# Designing a minibinder against a ketosteroid isomerase-like protein

Target, a ketosteroid isomerase-like protein from Weeksellaceae: MMITKKCVLPAIILGSLFLGGNNVKAQSKQEVSSAVTRKVFEHHMMAFSKGDVDETLKDYAEDAVIIVEGVNEKGYVKGLKEIKKQFETVYKDYFPPATTNLKVKTVTIVGEVAYLTWETSKTDFTTDTYIIRNGKIVAQTFAAKFK

Starting minibinder: MSEEGVEFSPEDLEFLEQLARPLMIIAYLPSKHMGVPVEEIIEELAKTLAKLLGAESPKGEERIKEILERGRAGVEEAVEEAEAEEAAQ

A model of the two together, with the target as the first chain:
């Protein structure tokens, strides 16, 4: 993984995916898990769009880990207290919702994993991945390639 | 007496084993989209996980890599199926 020093959270996605018609495809274990994953991911994007730290934190498990290089010497942020501090900095300094013009490029849901790519004027490629269990993010990675 | 072997607690081993598949998905997707060999991403994940679990050493990293590799089977297929479903929207 290409890991950078300036790890920040991703783009705003509004609205829902609509598959249309009468097809229901939540038959496999992966499809059922993907539906739960997508719901948590969509809430997380909505909380990000508002810059709402408390709402953002509702998505994380108590002992969740965000794996980021360059945030500190350890390469990760663990637990709600430290994750809160991270998002306070993100929403204040790095990606304030009112002035951030993020463009979502892809969203891929694979069972319990949500994968997001996005860009800004400062990045060629930015990605987040989330592992979601029991309705909560238990692990996350962030990586960016700055221009 | 054991020498420099790395032994994880049962809790840490279960954590790694239960997350091996999703972590391989996490390695495979950026590898595919960024063109970075998946092995390089797995090595970085293993280094960070070794720090998290207090096993920061070449042997600890290698042990974590071995456990993560147990989750590789079927990952490429699952990703391809999921991406095909997203593209059909």
């Amino acid at each position: 993984m290409m890991i950078t020093k300036k790890c920040v959270l991703p783009a705003i996605i509004l609205g829902s995916l609509f598959l249309g018609g009468n097809n229901v495809k939540a038959q496999s274990k992966q499809e059922v898990s993907s539906a739960v994953t997508r719901k948590v991911f969509e809430h997380h994007m909505m909380a990000f769009s508002k810059g709402d730290v408390d709402e953002t934190l509702k998505d994380y498990a108590e002992d969740a880990v965000i794996i980021v290089e360059g945030v500190n010497e350890k390469g990760y942020v663990k637990g709600l207290k430290e994750i809160k501090k991270q998002f306070e900095t993100v929403y204040k300094d790095y990606f304030p919702p009112a002035t951030t013009n993020l463009k979502v490029k892809t969203v891929t849901i694979v069972g319990e994993v949500a994968y997001l790519t996005w860009e800004t004027s400062k990045t060629d490629f930015t990605t987040d991945t989330y592992i979601i269990r029991n309705g909560k993010i238990v692990a996350q990675t962030f990586a960016a390639k700055f221009k | 007496m054991s020498e420099e072997g790395v032994e994880f607690s049962p809790e840490d081993l279960e954590f790694l084993e239960q997350l091996a598949r999703p972590l391989m998905i996490i390695a495979y997707l950026p590898s595919k989209h960024m063109g970075v060999p998946v092995e390089e991403i797995i090595e970085e994940l293993a280094k960070t996980l070794a720090k998290l679990l207090g096993a920061e050493s070449p042997k600890g990293e290698e042990r974590i890599k071995e456990i993560l590799e147990r989750g590789r089977a079927g990952v490429e297929e699952a990703v391809e199926e999921a991406e095909a479903e997203e593209a059909a929207q």

All structures and binding outcomes here are computer predictions, not measurements.

## Ile25→Leu, His33→Arg and Glu86→Lys

Predicted affinity falls, and the mutant has no reliable pose. In the starting binder, Ile25 rests on target Val110 and Val113, His33 lies against target Tyr115, and Glu86 forms a salt bridge with target Arg38. Lysine would turn that attraction into repulsion, though any of the mutations could contribute.

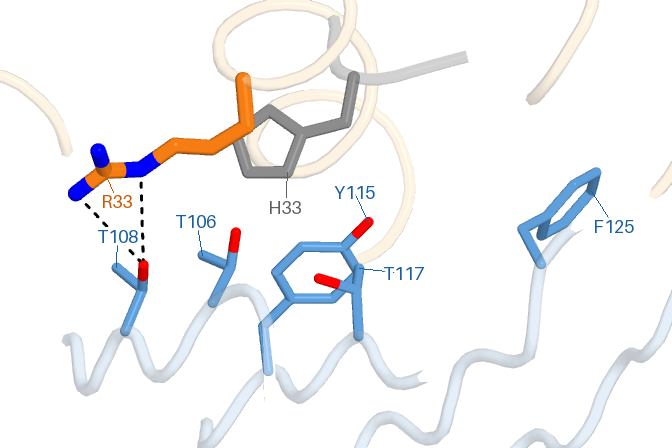
His33→Arg near target Tyr115 and Phe125, with the old side chain gray, the new one orange and target residues blue. Only one of the repeated predictions is pictured each time, with dashes for its possible hydrogen bonds; a bond that most other predictions lack is treated as absent in the text.

## Leu19→Val and Val79→Leu

This pair is predicted to be damaging, and its placement on the target is uncertain. Binder Leu19 only grazes target Ile131 and Arg133, while Val79 sits against target Val110. Both swaps preserve hydrophobicity, so side-chain shape may be the problem.

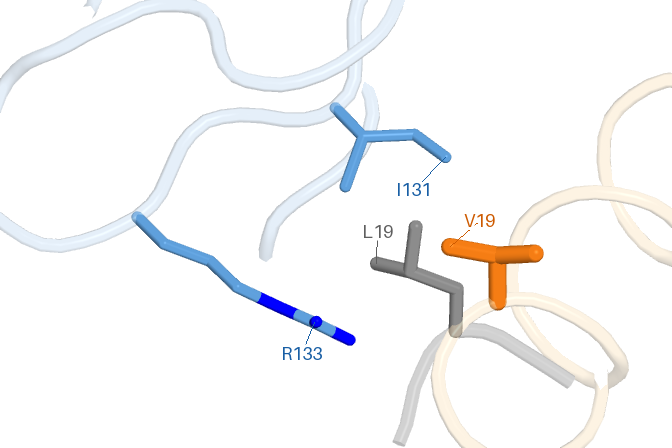
Leu19→Val beside target Ile131 and Arg133.

## Pro30→Asn and Thr48→Val

Predicted affinity rises sharply, and this mutant becomes the working design. In the binder's first helix, Asn30 keeps proline's contact with target Tyr115 and adds a hydrogen bond to it. In the second helix, Val48 touches target Tyr76 as well as Ile67, which threonine already reached.

Removing a helical proline and replacing a hydroxyl with a methyl beside a hydrophobic patch are both plausible gains, but their shares cannot be separated.

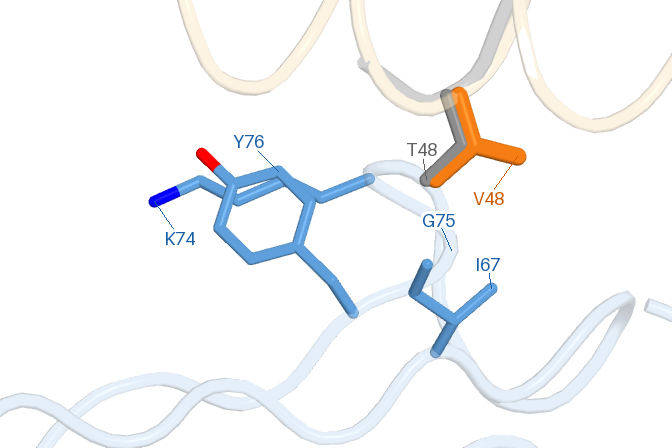
Thr48→Val near target Ile67 and Tyr76.

## Leu19→Phe, Ala78→Ile and Glu83→Asp

The combination is predicted to be very damaging. Binder Phe19 extends leucine's contact from target Ile131 to Arg133, Asp83 hydrogen-bonds to target Thr108 where glutamate packed, and Ile78, like alanine, only brushes target Val110. The pose shifts, perhaps to accommodate the added bulk, so new contacts need not mean a better fit.

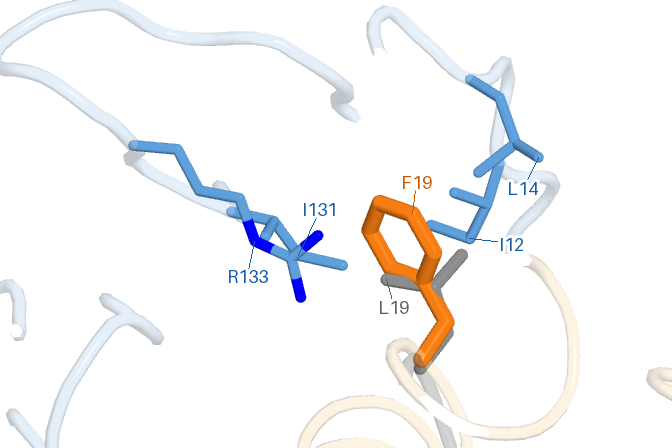
Leu19→Phe near target Ile131 and Arg133, with the old binder overlaid on the new pose.

## Leu29→Ala, Glu44→Lys and Leu45→Ala

Predicted affinity falls steeply. Binder Lys44 replaces a like-charge encounter with target Glu69 by a salt bridge, and Ala29 still touches target Tyr115. However, Ala45 loses leucine's slight contact with target Ile67, and the binder moves, taking Leu19 and Leu23 off target Ile131. Losing hydrophobic bulk may outweigh the improved charge pairing.

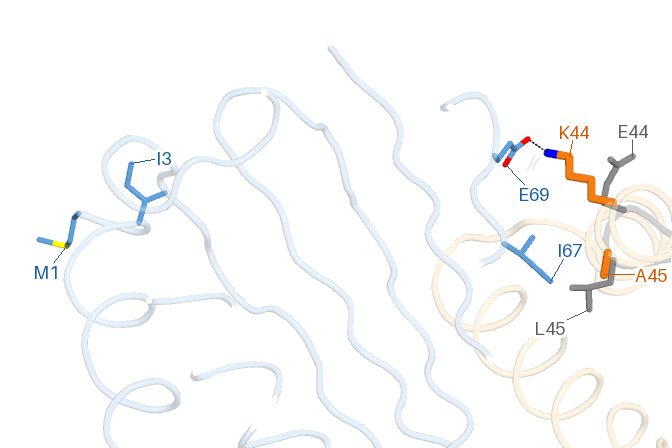
Glu44→Lys and Leu45→Ala near target Ile67 and Glu69.

## Leu29→Phe and Ala78→Pro

These mutations are predicted to do severe damage. Binder Phe29 reaches target Thr117 as well as Tyr115, but Asn30 loses its hydrogen bond and Ile25 leaves target Val110. Pro78 makes no lasting target contact. The ring may displace its neighbours, and proline may distort the fourth helix.

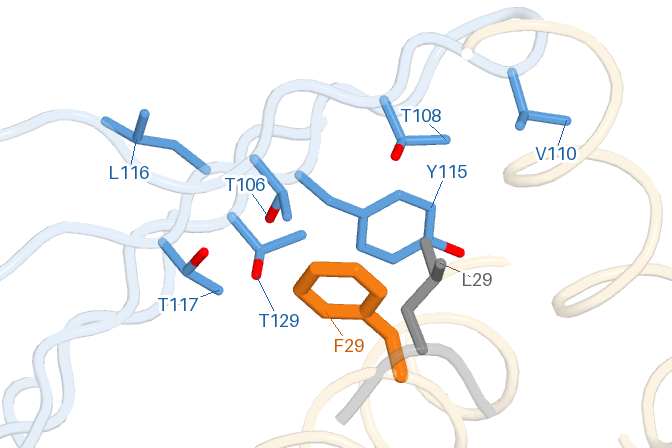
Leu29→Phe near target Tyr115 and Thr117.

## Glu44→Ile, Leu52→Met and Glu83→Tyr

Here predicted affinity falls. Binder Ile44 removes the charge opposing target Glu69, Met52 keeps leucine's contacts with target Val65 and Tyr76, and Tyr83 still lies against target Thr108. Elsewhere, the salt bridge from binder Glu86 to target Arg38 disappears, which may explain the decline.

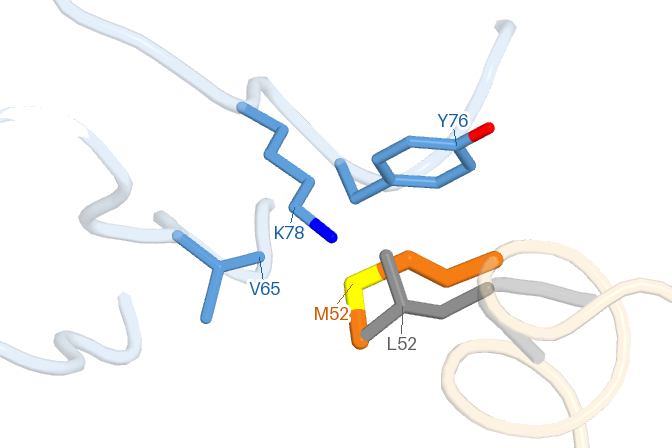
Leu52→Met beside target Val65 and Tyr76.

## Glu44→Ala and Gln89→Glu

Both together are predicted to be tolerated, with no real gain, so the working design stays. Binder Ala44 has no steady target contact, and position 89, at the chain's end, has none before or after. Simply removing the negative charge near target Glu69 seems to achieve little.

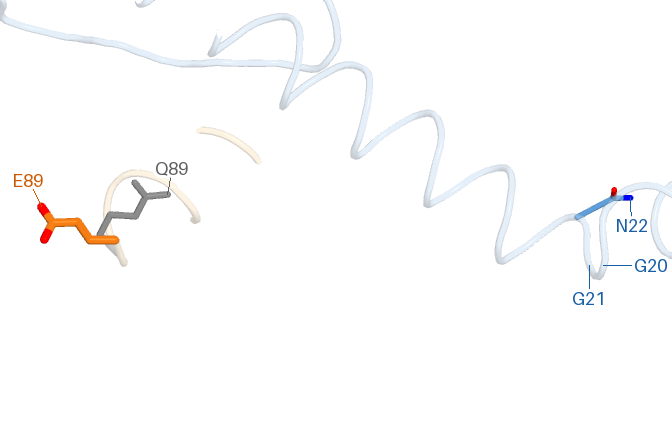
Gln89→Glu with target Gly20, Gly21 and Asn22.

## Glu17→Arg, Glu44→Ala and Ala55→Lys

Predicted affinity holds about level, and the mutations are not kept. Binder positions 17 and 55 make no persistent target contact in either form, which probably explains why they accept positive charges. Ala44 again loses touch with target Glu69.

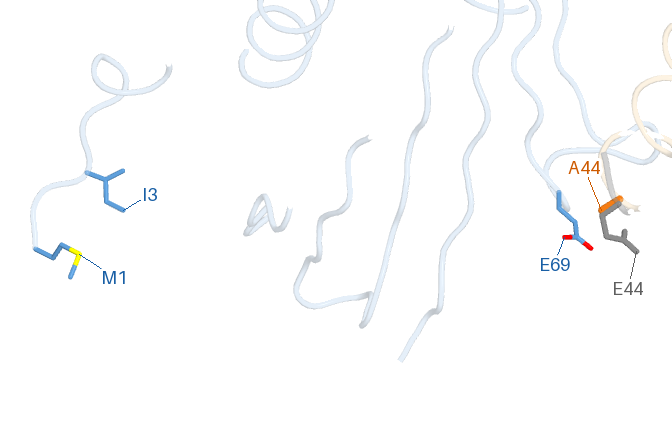
Glu44→Ala near target Glu69.

## Asn30→Pro, Glu44→Ile and Val48→Thr

A large fall in predicted affinity follows. Binder Pro30 cannot hydrogen-bond to target Tyr115, Thr48 keeps target Ile67 but loses Tyr76, and Ile44 only skims target Glu69. Reversing the earlier pair supports the value of Asn30 and Val48 together, although Ile44 may add to the loss.

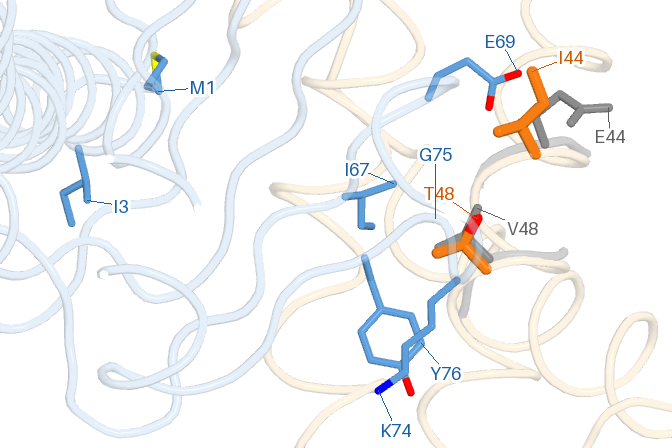
Val48→Thr and Glu44→Ile near target Ile67, Glu69 and Tyr76.

## Leu19→Gln, Ile41→Phe and Glu44→Ser

This mutant is predicted to be advantageous and becomes the working design. Binder Gln19 trades packing on target Ile131 for a hydrogen bond to Arg133. Ser44 replaces repulsion with a hydrogen bond to target Glu69, and Phe41 lightly touches target Thr141, where isoleucine had no steady contact.

Binder Ala78 also gains a backbone hydrogen bond to target Gln30. Neutral polar groups suit charged partners, but no single mutation can be credited.

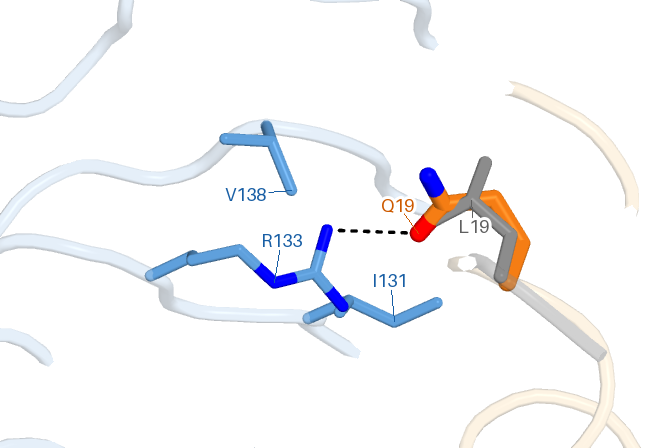
Leu19→Gln near target Ile131 and Arg133.

## Gln19→Leu and Met34→Ala

The changes are predicted to be tolerated, and the working design is unchanged. Binder Leu19 gives up the hydrogen bond to target Arg133 and packs against Ile131 and Ala139. Ala34 retains methionine's contact with target Phe125 but loses Thr117. Unless the effects cancel, neither Gln19 nor Met34 is essential.

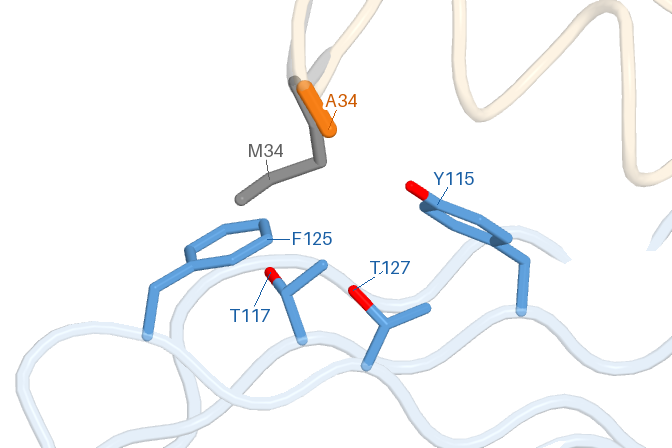
Met34→Ala near target Thr117 and Phe125.

## Leu29→Phe, Leu52→Val and Glu86→Asp

Predicted affinity drops heavily, and no dependable pose emerges. In the working design, Leu29 lies on target Thr108 and Tyr115, Leu52 covers target Val65 and Tyr76, and Glu86 binds target Arg38 and the Ile109 backbone. Phenylalanine may crowd its site, while valine and aspartate may fall short of their partners.

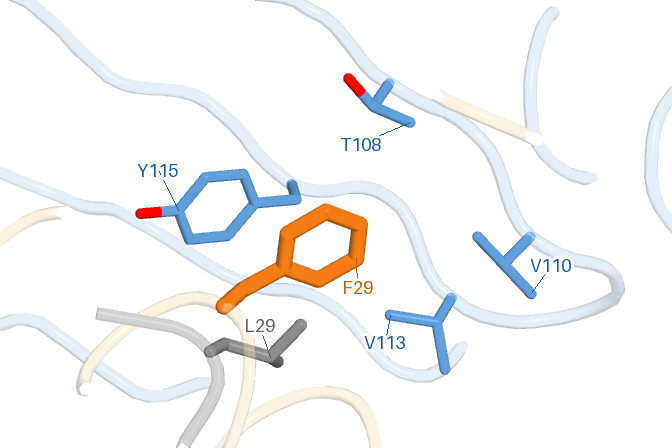
Leu29→Phe near target Thr108 and Tyr115.

## Gln18→Ser and Lys47→Arg

The model predicts this pair to be damaging. Binder Ser18 keeps the backbone hydrogen bond to target Arg133 and adds a side-chain bond, while Arg47 forms a new salt bridge with target Glu69. Yet binder Gln19 loses its bond to Arg133, and His33 and Met34 leave target Thr106 and Thr117, respectively. The gains may not repay these losses.

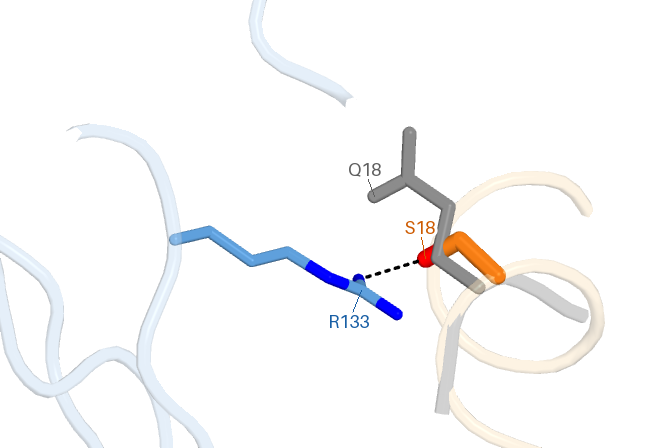
Gln18→Ser beside target Arg133.

## Ile25→Met and Leu29→Trp

Predicted affinity falls a long way. Binder Met25 loses isoleucine's hold on target Val110 and Val113, and Trp29 keeps target Tyr115 but loses Thr108. The pose shifts, and binder Ile26 also leaves Val113. This patch seems to suit compact, branched side chains better than long or bulky ones.

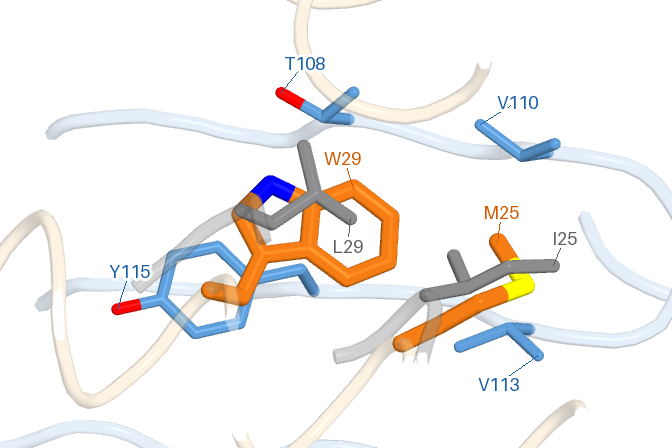
Leu29→Trp and Ile25→Met near target Thr108, Val110, Val113 and Tyr115.

## Gln18→Leu, Leu29→Ala and Leu52→Trp

This set is predicted to be highly damaging, leaving the binder's position unresolved. Binder Gln18 bonds to target Arg133 through its backbone, which leucine could in principle also do. Likelier causes are lost packing on target Thr108 and Tyr115 with Ala29, or crowding of target Val65 and Tyr76 by Trp52.

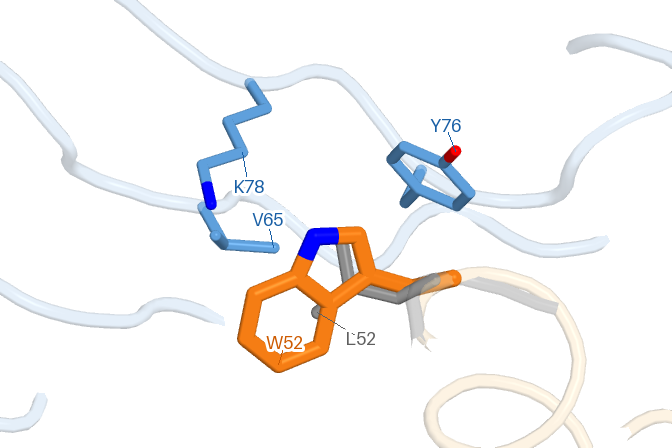
Leu52→Trp near target Val65 and Tyr76, with the mutant overlaid on the earlier design's pose.

## Leu29→Ala, Ala78→Ile and Glu81→Ile

The result is a steep fall in predicted affinity, with a shifted pose. Binder Ala29 keeps target Tyr115 and gains a backbone hydrogen bond to it, but loses Thr108. Ile78 loses the backbone bond to target Gln30, and Ile81 meets target Ile3 where glutamate brushed Ser28 and Gln30. The new contacts apparently cannot replace the original fit.

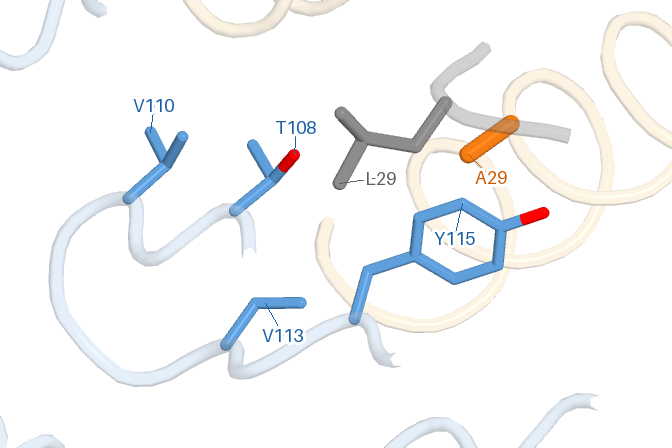
Leu29→Ala near target Thr108 and Tyr115.

## Leu52→Arg and Ala78→Lys

These substitutions are predicted to be strongly damaging. Binder Arg52 leaves target Val65 and Tyr76 and only grazes Gly20, while Lys78 loses the backbone bond to target Gln30. In the altered pose, binder Asn30 no longer packs against target Tyr115. Long, charged side chains probably fit poorly where leucine and alanine sat.

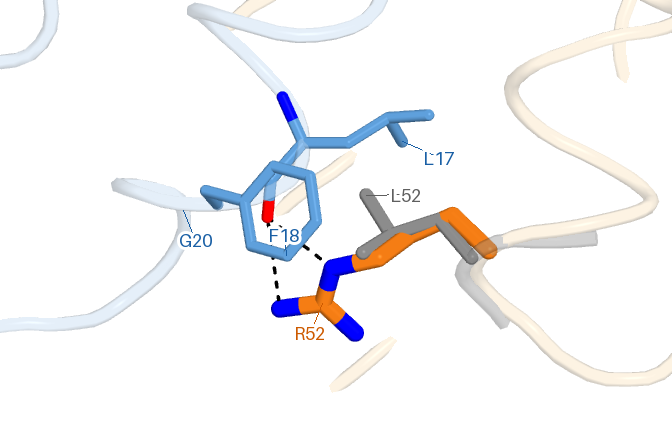
Leu52→Arg with target Leu17, Phe18 and Gly20, with the old binder overlaid on the new pose.

## What the predictions favor

The best design carries Leu19→Gln, Pro30→Asn, Ile41→Phe, Glu44→Ser and Thr48→Val. Its modelled interface is confident, and its predicted affinity is far above that of the start.

Final sequence: MSEEGVEFSPEDLEFLEQQARPLMIIAYLNSKHMGVPVEEFIESLAKVLAKLLGAESPKGEERIKEILERGRAGVEEAVEEAEAEEAAQ

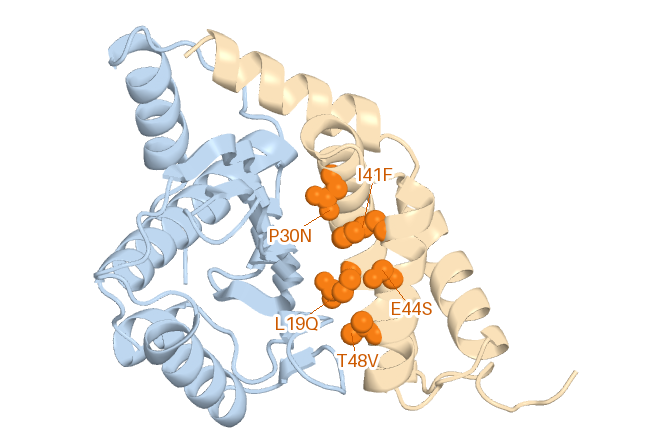
The final complex, with the target pale blue, the binder pale orange and side chains that differ from the start as orange spheres.

The predictions favor medium-sized hydrophobic side chains against the target's strands. Binder Ile25, Ile26 and Leu29 cover target Val110, Val113, Ile131 and Tyr115, while Leu45, Val48 and Leu52 cover target Val65, Ile67 and Tyr76. Every mutant replacing Leu29 or Leu52 fares worse, though always alongside other mutations.

Around this packing, the predictions favor matched polar groups: binder Asn30 for target Tyr115, Ser44 for target Glu69, and the long, acidic Glu86 for target Arg38. Binder position 19 appears to accept glutamine or leucine, and position 78 seems best left as a small alanine.

The changes to avoid are resizing Leu29 or Leu52, adding charge at position 52 or bulk at 78, placing proline at 30 or 78, and shortening Glu86 or reversing its charge. A new salt bridge is not expected to help if the surrounding packing is lost.